Side-chain changes in a minibinder against UPF0102 protein BH708_18805

The target is UPF0102 protein BH708_18805 from Actinomycetota.

Target sequence: MTTAELGRAGEDLAAEHLVACGWQIIERNLQLSQGELDIVALAHTTLVFVEVKTRRTFVTGVPQAAVTTAKLRRLRRLAGEYLMERSTPHRDVRVDVIGVHAHLDGTFSLEHLEAV

Starting binder sequence: FKAMLTYKVGNSTLFFDKPDDGSTEEEDERYRKRLKRLIKIAEEYFEEYKDASPEEKEAVVEKVKKRFPDSISSFERVLSTIGFLDEEYKRQQQ

Folding the sequences together gives this model.
Amino acid sequence: MTTAELGRAGEDLAAEHLVACGWQIIERNLQLSQGELDIVALAHTTLVFVEVKTRRTFVTGVPQAAVTTAKLRRLRRLAGEYLMERSTPHRDVRVDVIGVHAHLDGTFSLEHLEAV
Amino acid sequence: FKAMLTYKVGNSTLFFDKPDDGSTEEEDERYRKRLKRLIKIAEEYFEEYKDASPEEKEAVVEKVKKRFPDSISSFERVLSTIGFLDEEYKRQQQ
Repeated sequence: MTTAELGRAGEDLAAEHLVACGWQIIERNLQLSQGELDIVALAHTTLVFVEVKTRRTFVTGVPQAAVTTAKLRRLRRLAGEYLMERSTPHRDVRVDVIGVHAHLDGTFSLEHLEAV
Repeated sequence: FKAMLTYKVGNSTLFFDKPDDGSTEEEDERYRKRLKRLIKIAEEYFEEYKDASPEEKEAVVEKVKKRFPDSISSFERVLSTIGFLDEEYKRQQQ
């Protein structure tokens, strides 16, 4: 599986996970002026901006954290841009990260980090 | 895919999924028990790992490798779970 194929598979799994949790997917791969939002979803009345990071390599040690401070700052900036340009109804906003790990045995683990 | 196991720590949840491959319930239950065992092992190694120096962290990784000399997938799974635990641990310290 190519890196691009793995990234698409990881985003699809993340979206399936969120739908299984009862969330409504509003946007996927939304291009904004300063970057791309992977998933915009509505969990009841909370508008959640979800970053998806997919990885398959186990080899060199304990995997690095799914979100860095710099990435979190970027996500919050993109969420702000979305809110200025879109009118999706909501009472609250939140940023989540989903890490998807493709294991060597063909299974996946999905890490859902809420309110990062 | 079908859900095998859920593992929650703080505000983070680790979900284990596998392809829907026609496995029996008995096969699935054996797989869940194996996952639970690997998680427990990861928790034990994480206690050595979480406040360790970079060199000590490398030593923990070597111990895990030696624990699973014939199962790269078990080794990878334990390291992956240690990473999940470490991420949440760092978040709790903020």

Every structure and binding effect described here comes from prediction, and none has been measured.

1. Would dropping F15V from the panel mean missing a better binder? Result: Yes, it is predicted to bind better than the starting design. On the binder's second strand, Phe15 lies against target His17 and Leu110 and forms a backbone hydrogen bond with Leu110. Val15 gives up His17 but keeps the bond and the packing with Leu110. Valine's β-branched shape favors strands, which may matter more here than the ring's reach. F15V is carried into the template, the best design so far, on which each new variant is built.

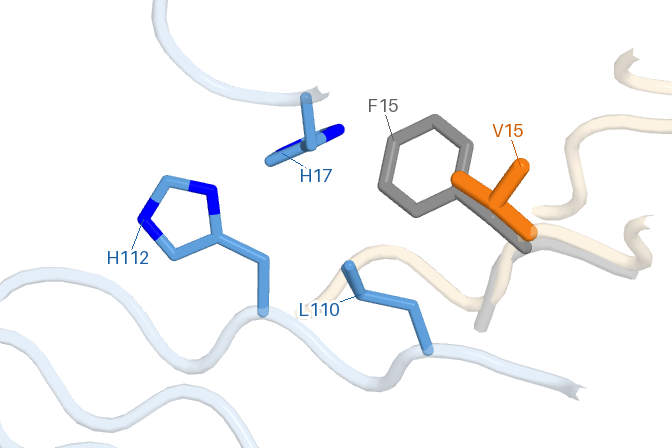
F15V with target His17, Leu110 and His112, showing the old side chain in gray, the new one in orange and target residues in blue. Here and below, any dashes link polar atoms that lie close in one sampled model; only those that persist from model to model count as bonds in the text.

2. Would the D17Y variant hurt the binder's grip on the target? Result: No, the predicted grip improves. Binder Asp17, on the same strand, touches target Phe108 and pairs with its backbone. Tyr17 does the same and also reaches target Leu13 and Leu110. An aromatic ring probably suits this nonpolar patch better than a carboxylate does, although binder Ile72 and Glu76 lose contact with target Val59 and Thr57, respectively. D17Y joins the template.

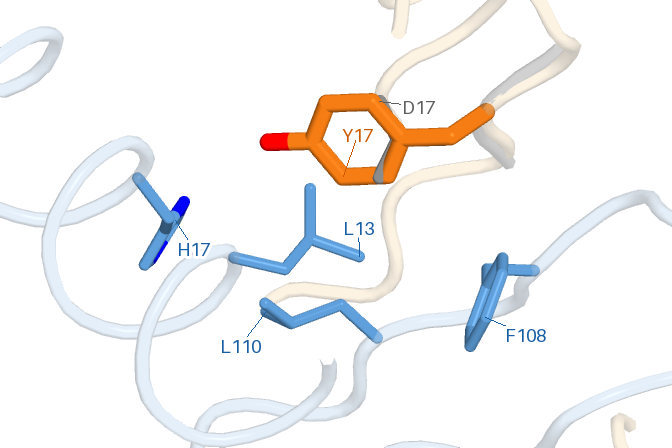
D17Y with target Leu13, His17, Phe108 and Leu110.

3. Does S73K give this binder better affinity than the template has? Result: No, predicted affinity is about equal. Ser73, in the binder's third helix, rests against target Asp105, and so does Lys73. The opposite charges could attract, but no salt bridge appears in the model. The template keeps Ser73.

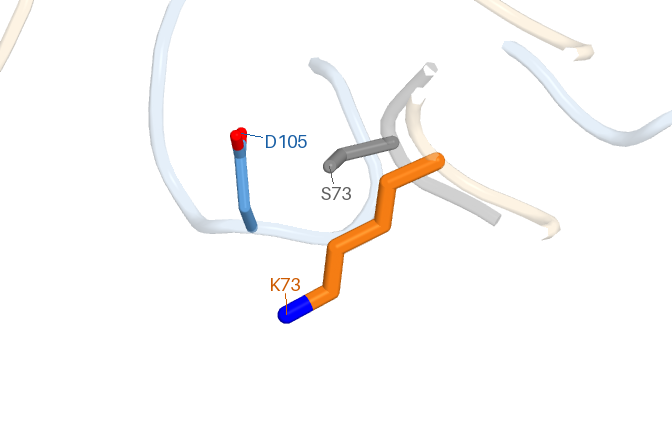
S73K beside target Asp105.

4. Does S80T compromise recognition of the target? Result: No, predicted recognition improves. In the binder's third helix, Ser80 only grazes target Pro63, His103 and Glu111, and Thr80 sits just as lightly against Pro63, His101, His103 and Ser109. Elsewhere, binder Phe16 gains contact with target Ser109, while binder Glu76 loses its hydrogen bond to target His103 and comes near the like-charged Asp105. The added methyl group may fill a little space, but the contacts offer no clear explanation. S80T joins the template.

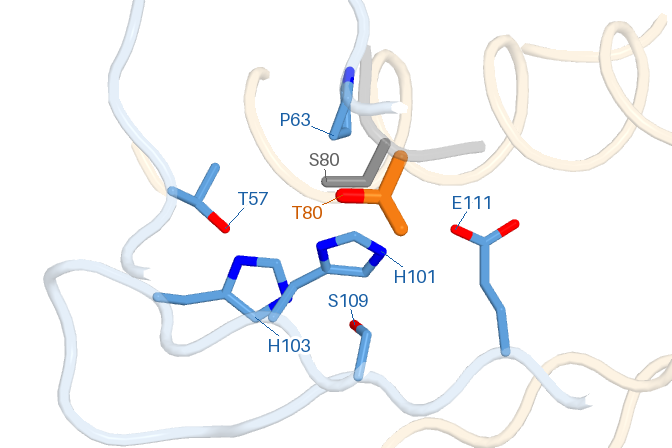
S80T with target Thr57, Pro63, His101, His103, Ser109 and Glu111.

5. Does the G83N variant retain, exceed or fall short of the template's binding? Result: It is predicted to fall far short. Gly83, in the binder's third helix, brushes target Val62, Pro63, Gln64 and Glu111. Asn83 finds no lasting partner, and binder Tyr49 loses its hold on target Val62. The likely reason is that glycine, having no side chain, lets the helix approach the target loop more closely than asparagine can. Gly83 stays.

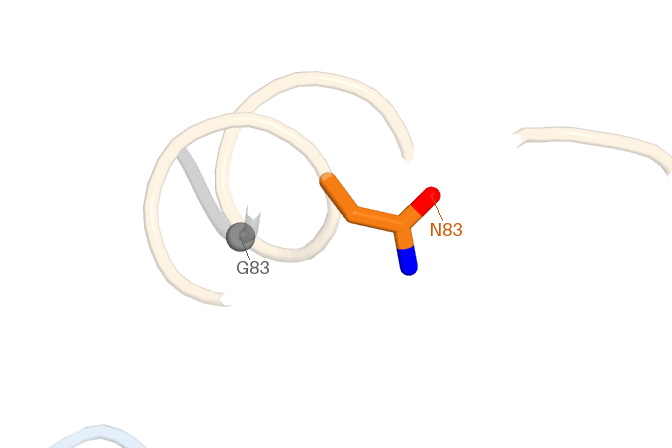
G83N, with the old binder laid onto the new pose and no target residue near enough to draw.

6. Is the R77I variant a gain, a loss or neutral for binding? Result: Neutral, by prediction. From the binder's third helix, Arg77 leans on target His103, forms a salt bridge with Asp105 and hydrogen-bonds to Thr107. Ile77 keeps none of this. These polar contacts may bring little net benefit, perhaps because water satisfies the same groups about as well. The template keeps Arg77.

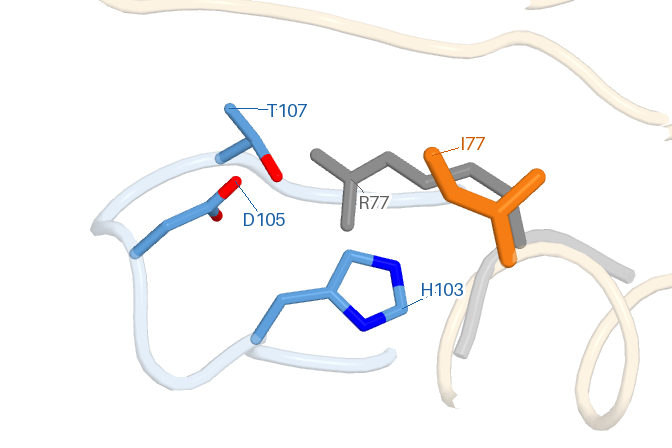
R77I with target His103, Asp105 and Thr107.

7. Would leaving T13W out of the panel mean missing a better binder? Result: No, predicted binding declines sharply. Thr13, on the binder's second strand, pairs with the backbone of target His112. Trp13 preserves that bond and adds packing against target His112 and Glu114, so the contacts alone do not explain the decline. Possibly the bulky indole strains the strand pairing, or the strand misses its β-branched threonine. Thr13 stays.

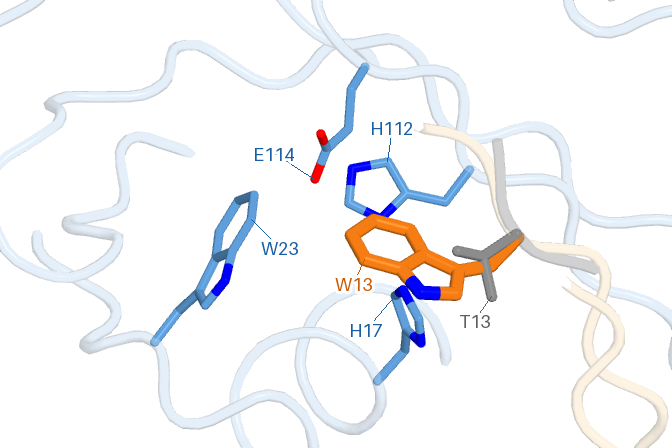
T13W with target His17, Trp23, His112 and Glu114.

8. Would the R77T variant loosen the binder's grip on the target? Result: No, binding is expected to hold steady. The short Thr77 loses the arginine's links to target His103, Asp105 and Thr107, while binder Pro19 settles against target Gly106 and binder Thr80 against target His103. Together with R77I, this suggests that the salt bridge is dispensable whether the replacement is polar or nonpolar. The template is unchanged.

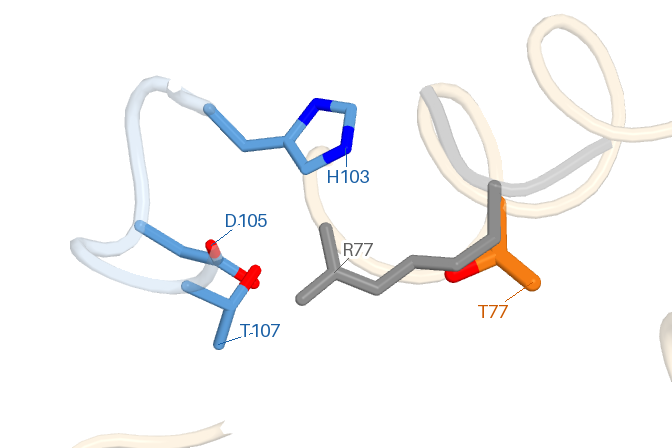
R77T with target His103, Asp105 and Thr107.

9. Does K18Y raise affinity for the target above that of the template? Result: No, computed affinity is about the same. Lys18, on the binder's second strand, hardly reaches target Thr107, whereas Tyr18 rests against it. Binder Glu76 also regains its hydrogen bond to target His103. A ring laid on a small polar residue may bury too little surface to matter. The template keeps Lys18.

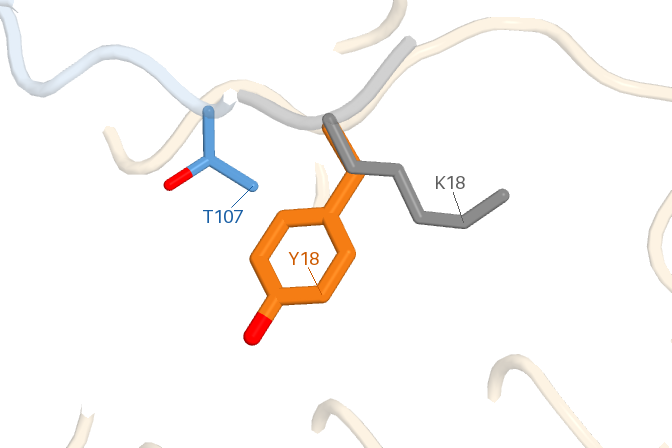
K18Y beside target Thr107.

10. Does Y49K compromise recognition of the target? Result: Yes, predicted recognition is badly compromised. Tyr49, in the binder's first helix, covers target Val62, while Lys49 makes no stable contact and the binder shifts on the target. Binder Phe16, Tyr17 and Glu76 lose their packing against target Ser109, Phe108 and His103, respectively, and new contacts with target His101 and His103 do not compensate. The ring on Val62 appears to help position the whole binder, a job for which a flexible, charged chain is poorly suited. Tyr49 stays.

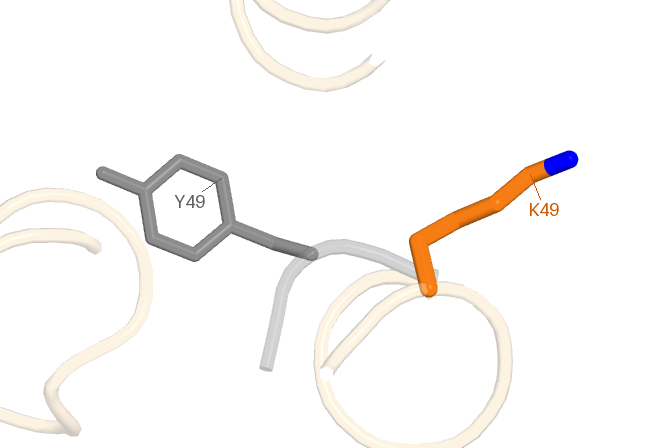
Y49K, with the old binder overlaid on the new pose and no target residue close enough to show.

11. Does the F84R variant match, exceed or fall short of the template's binding? Result: It falls far short in the prediction. Phe84, in the binder's third helix, lies against target Glu111. Arg84 forms a salt bridge with that glutamate and touches target Leu113, but binder Arg91 loses its hydrogen bond to the backbone of target Glu114. The new ion pair probably cannot repay the lost aromatic packing and the cost of taking a charge out of water. Phe84 stays.

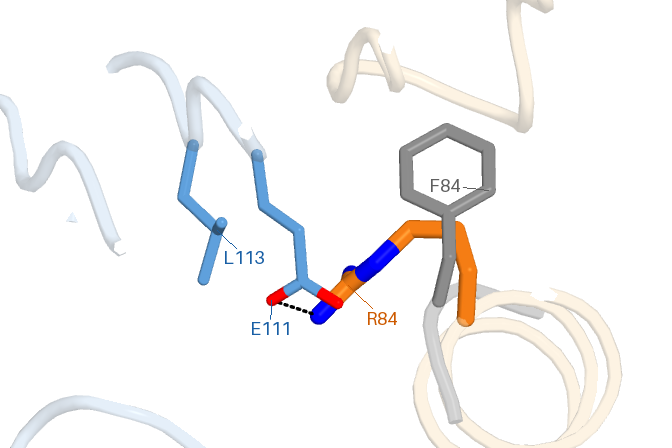
F84R with target Glu111 and Leu113.

12. Should the F16N variant be labelled a gain, a loss or neutral? Result: Neutral for predicted binding. On the binder's second strand, Phe16 presses against target Ser109, and Asn16 hydrogen-bonds to it instead. Binder Thr80 gains packing with target His101 and His103, and binder Arg77 loses its salt bridge. The small, polar serine seems to accept either kind of partner. The template keeps Phe16.

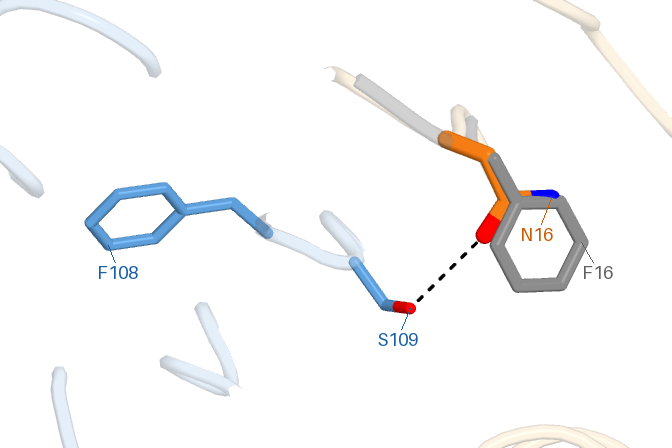
F16N with target Phe108 and Ser109.

13. Would dropping E87N from the panel mean overlooking a better binder? Result: No, it is predicted to bind about the same. Glu87, in the binder's third helix, touches target Gln64 and hydrogen-bonds to the backbone of Ala65 and Ala66. The shorter Asn87 merely skims target Ala65 and Glu111. The bonds to this loop therefore seem to add little. The template keeps Glu87.

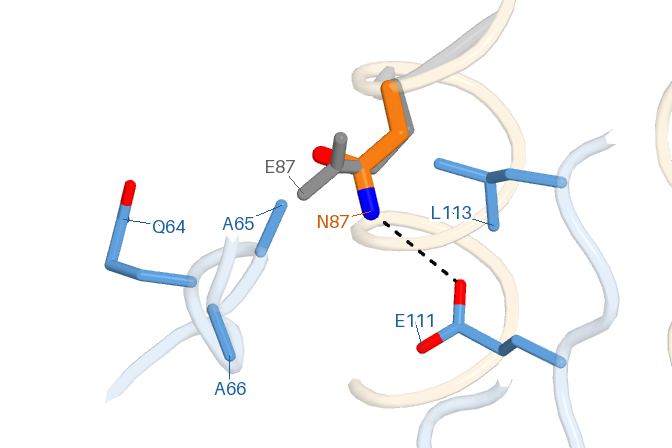
E87N with target Gln64, Ala65, Ala66, Glu111 and Leu113.

14. Would the V15A variant hurt the binder's grip on the target? Result: Yes, it greatly weakens predicted binding. In the current template, the only steady contact of binder Val15 is its backbone bond to target Leu110, and Ala15 keeps it. Further along, however, binder Asn11 loses its backbone bond to target Glu114, even as new contacts appear elsewhere. Alanine favors strands less than valine does, so the pairing may fray. With phenylalanine also behind valine, a medium-sized, β-branched side chain seems to fit best. Val15 stays.

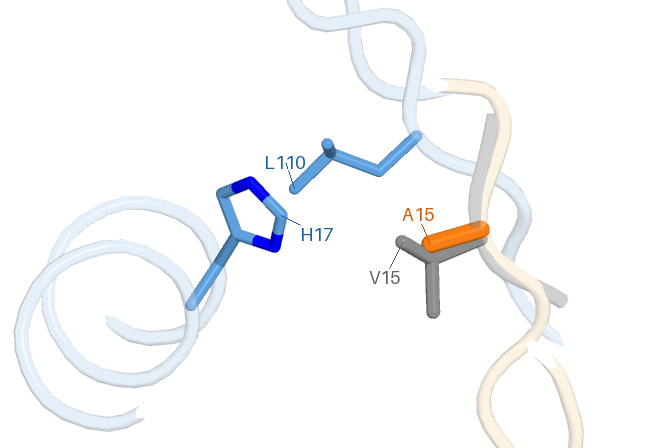
V15A with target His17 and Leu110.

15. Does E76D give the binder better affinity than the template has? Result: No, modelled affinity is about equal. Glu76, in the binder's third helix, contacts target His103 and Leu104 and bonds to the Leu104 backbone, but sits near the negative Asp105. Asp76 leaves Leu104 and that like charge behind, hydrogen-bonds to target Thr57 and His103, and lies against Val59 and His103. This looks like an even trade between polar arrangements. The template keeps Glu76.

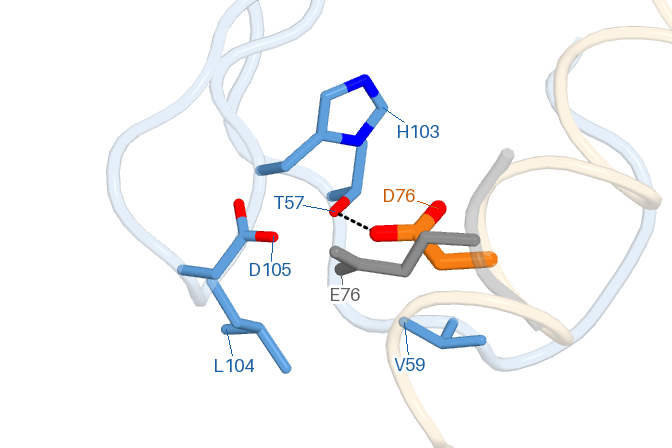
E76D with target Thr57, Val59, His103, Leu104 and Asp105.

16. Does I82F impair recognition of the target? Result: No, predicted recognition is essentially unaffected. Ile82, in the binder's third helix, meets target Val62, and Phe82 meets the same residue. Either nonpolar side chain apparently covers the valine well enough, with no benefit from extra bulk. The template keeps Ile82.

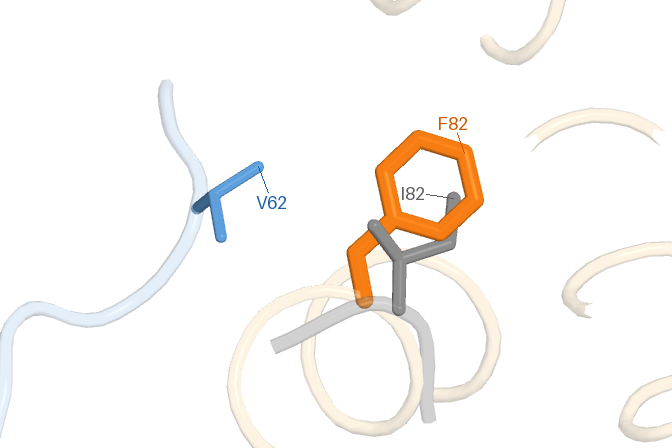
I82F beside target Val62.

17. Does the E87F variant retain, exceed or fall short of the template's binding? Result: It is predicted to retain it. Binder Phe87 gives up the glutamate's hydrogen bonds to target Ala65 and Ala66 and instead nestles against Ala65, Val67 and Leu113. As asparagine is also neutral here, the position seems tolerant, with neither polar bonds nor nonpolar packing offering a clear advantage. The template is unchanged.

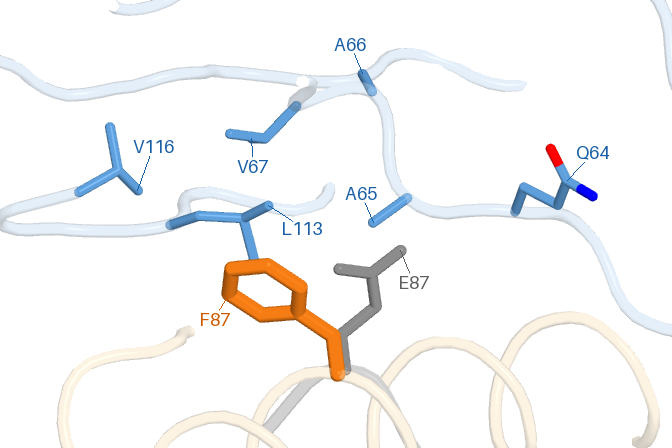
E87F with target Gln64, Ala65, Ala66, Val67, Leu113 and Val116.

18. Is the F75M variant a gain, a loss or neutral for binding? Result: Neutral, as computed. Phe75, in the binder's third helix, sits against target Val59, and Met75 preserves the contact. A flexible nonpolar chain seems to serve as well as a ring at this spot. The template keeps Phe75.

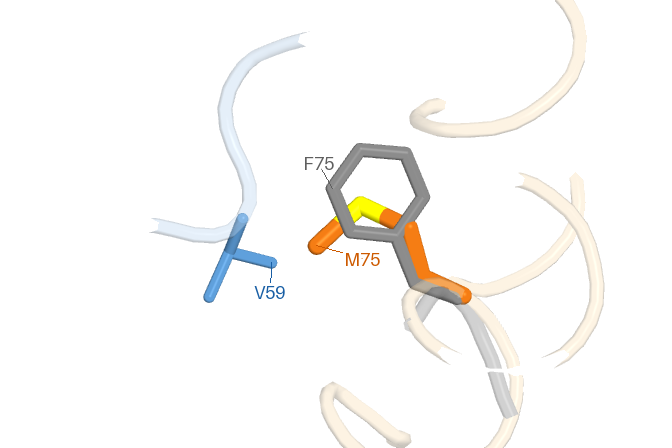
F75M beside target Val59.

The best design of the series carries F15V, D17Y and S80T, and it is predicted to bind far better than the starting design.

Final binder sequence: FKAMLTYKVGNSTLVFYKPDDGSTEEEDERYRKRLKRLIKIAEEYFEEYKDASPEEKEAVVEKVKKRFPDSISSFERVLTTIGFLDEEYKRQQQ

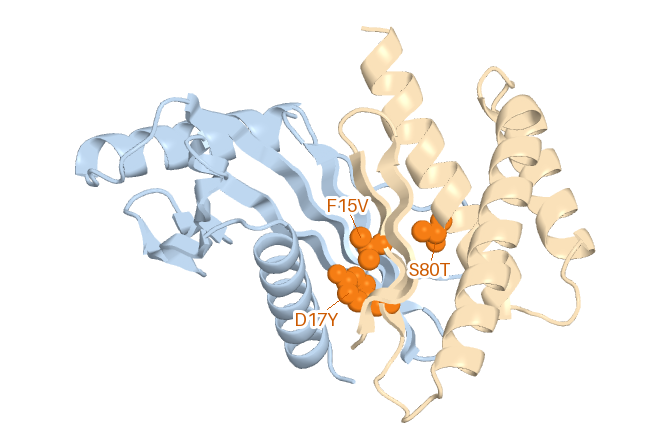
The whole final complex, with the target in pale blue, the binder in pale orange and the side chains that differ from the start as orange spheres.

The predictions favor a binder that pairs a strand with the target, joining the backbones of binder Asn11, Thr13, Val15 and Tyr17 to target Glu114, His112, Leu110 and Phe108. Compact, β-branched side chains do best among those tried at binder positions 13 and 15, and tyrosine at 17 suits the nonpolar patch of target Leu13, Phe108 and Leu110. In the binder's helices, the predictions favor Tyr49 against target Val62, glycine at 83 beside the same target loop, Phe84 against target Glu111, and threonine over serine at 80.

Binder positions 16, 18, 73, 76, 77 and 87 tolerate the replacements tried, and 75 and 82 each accept another nonpolar side chain. The changes to avoid, on these predictions, are tryptophan at 13, alanine or phenylalanine at 15, asparagine in place of Gly83, and a positive charge in place of the ring at 49 or 84. An added contact or salt bridge does not by itself mean better predicted binding to this target.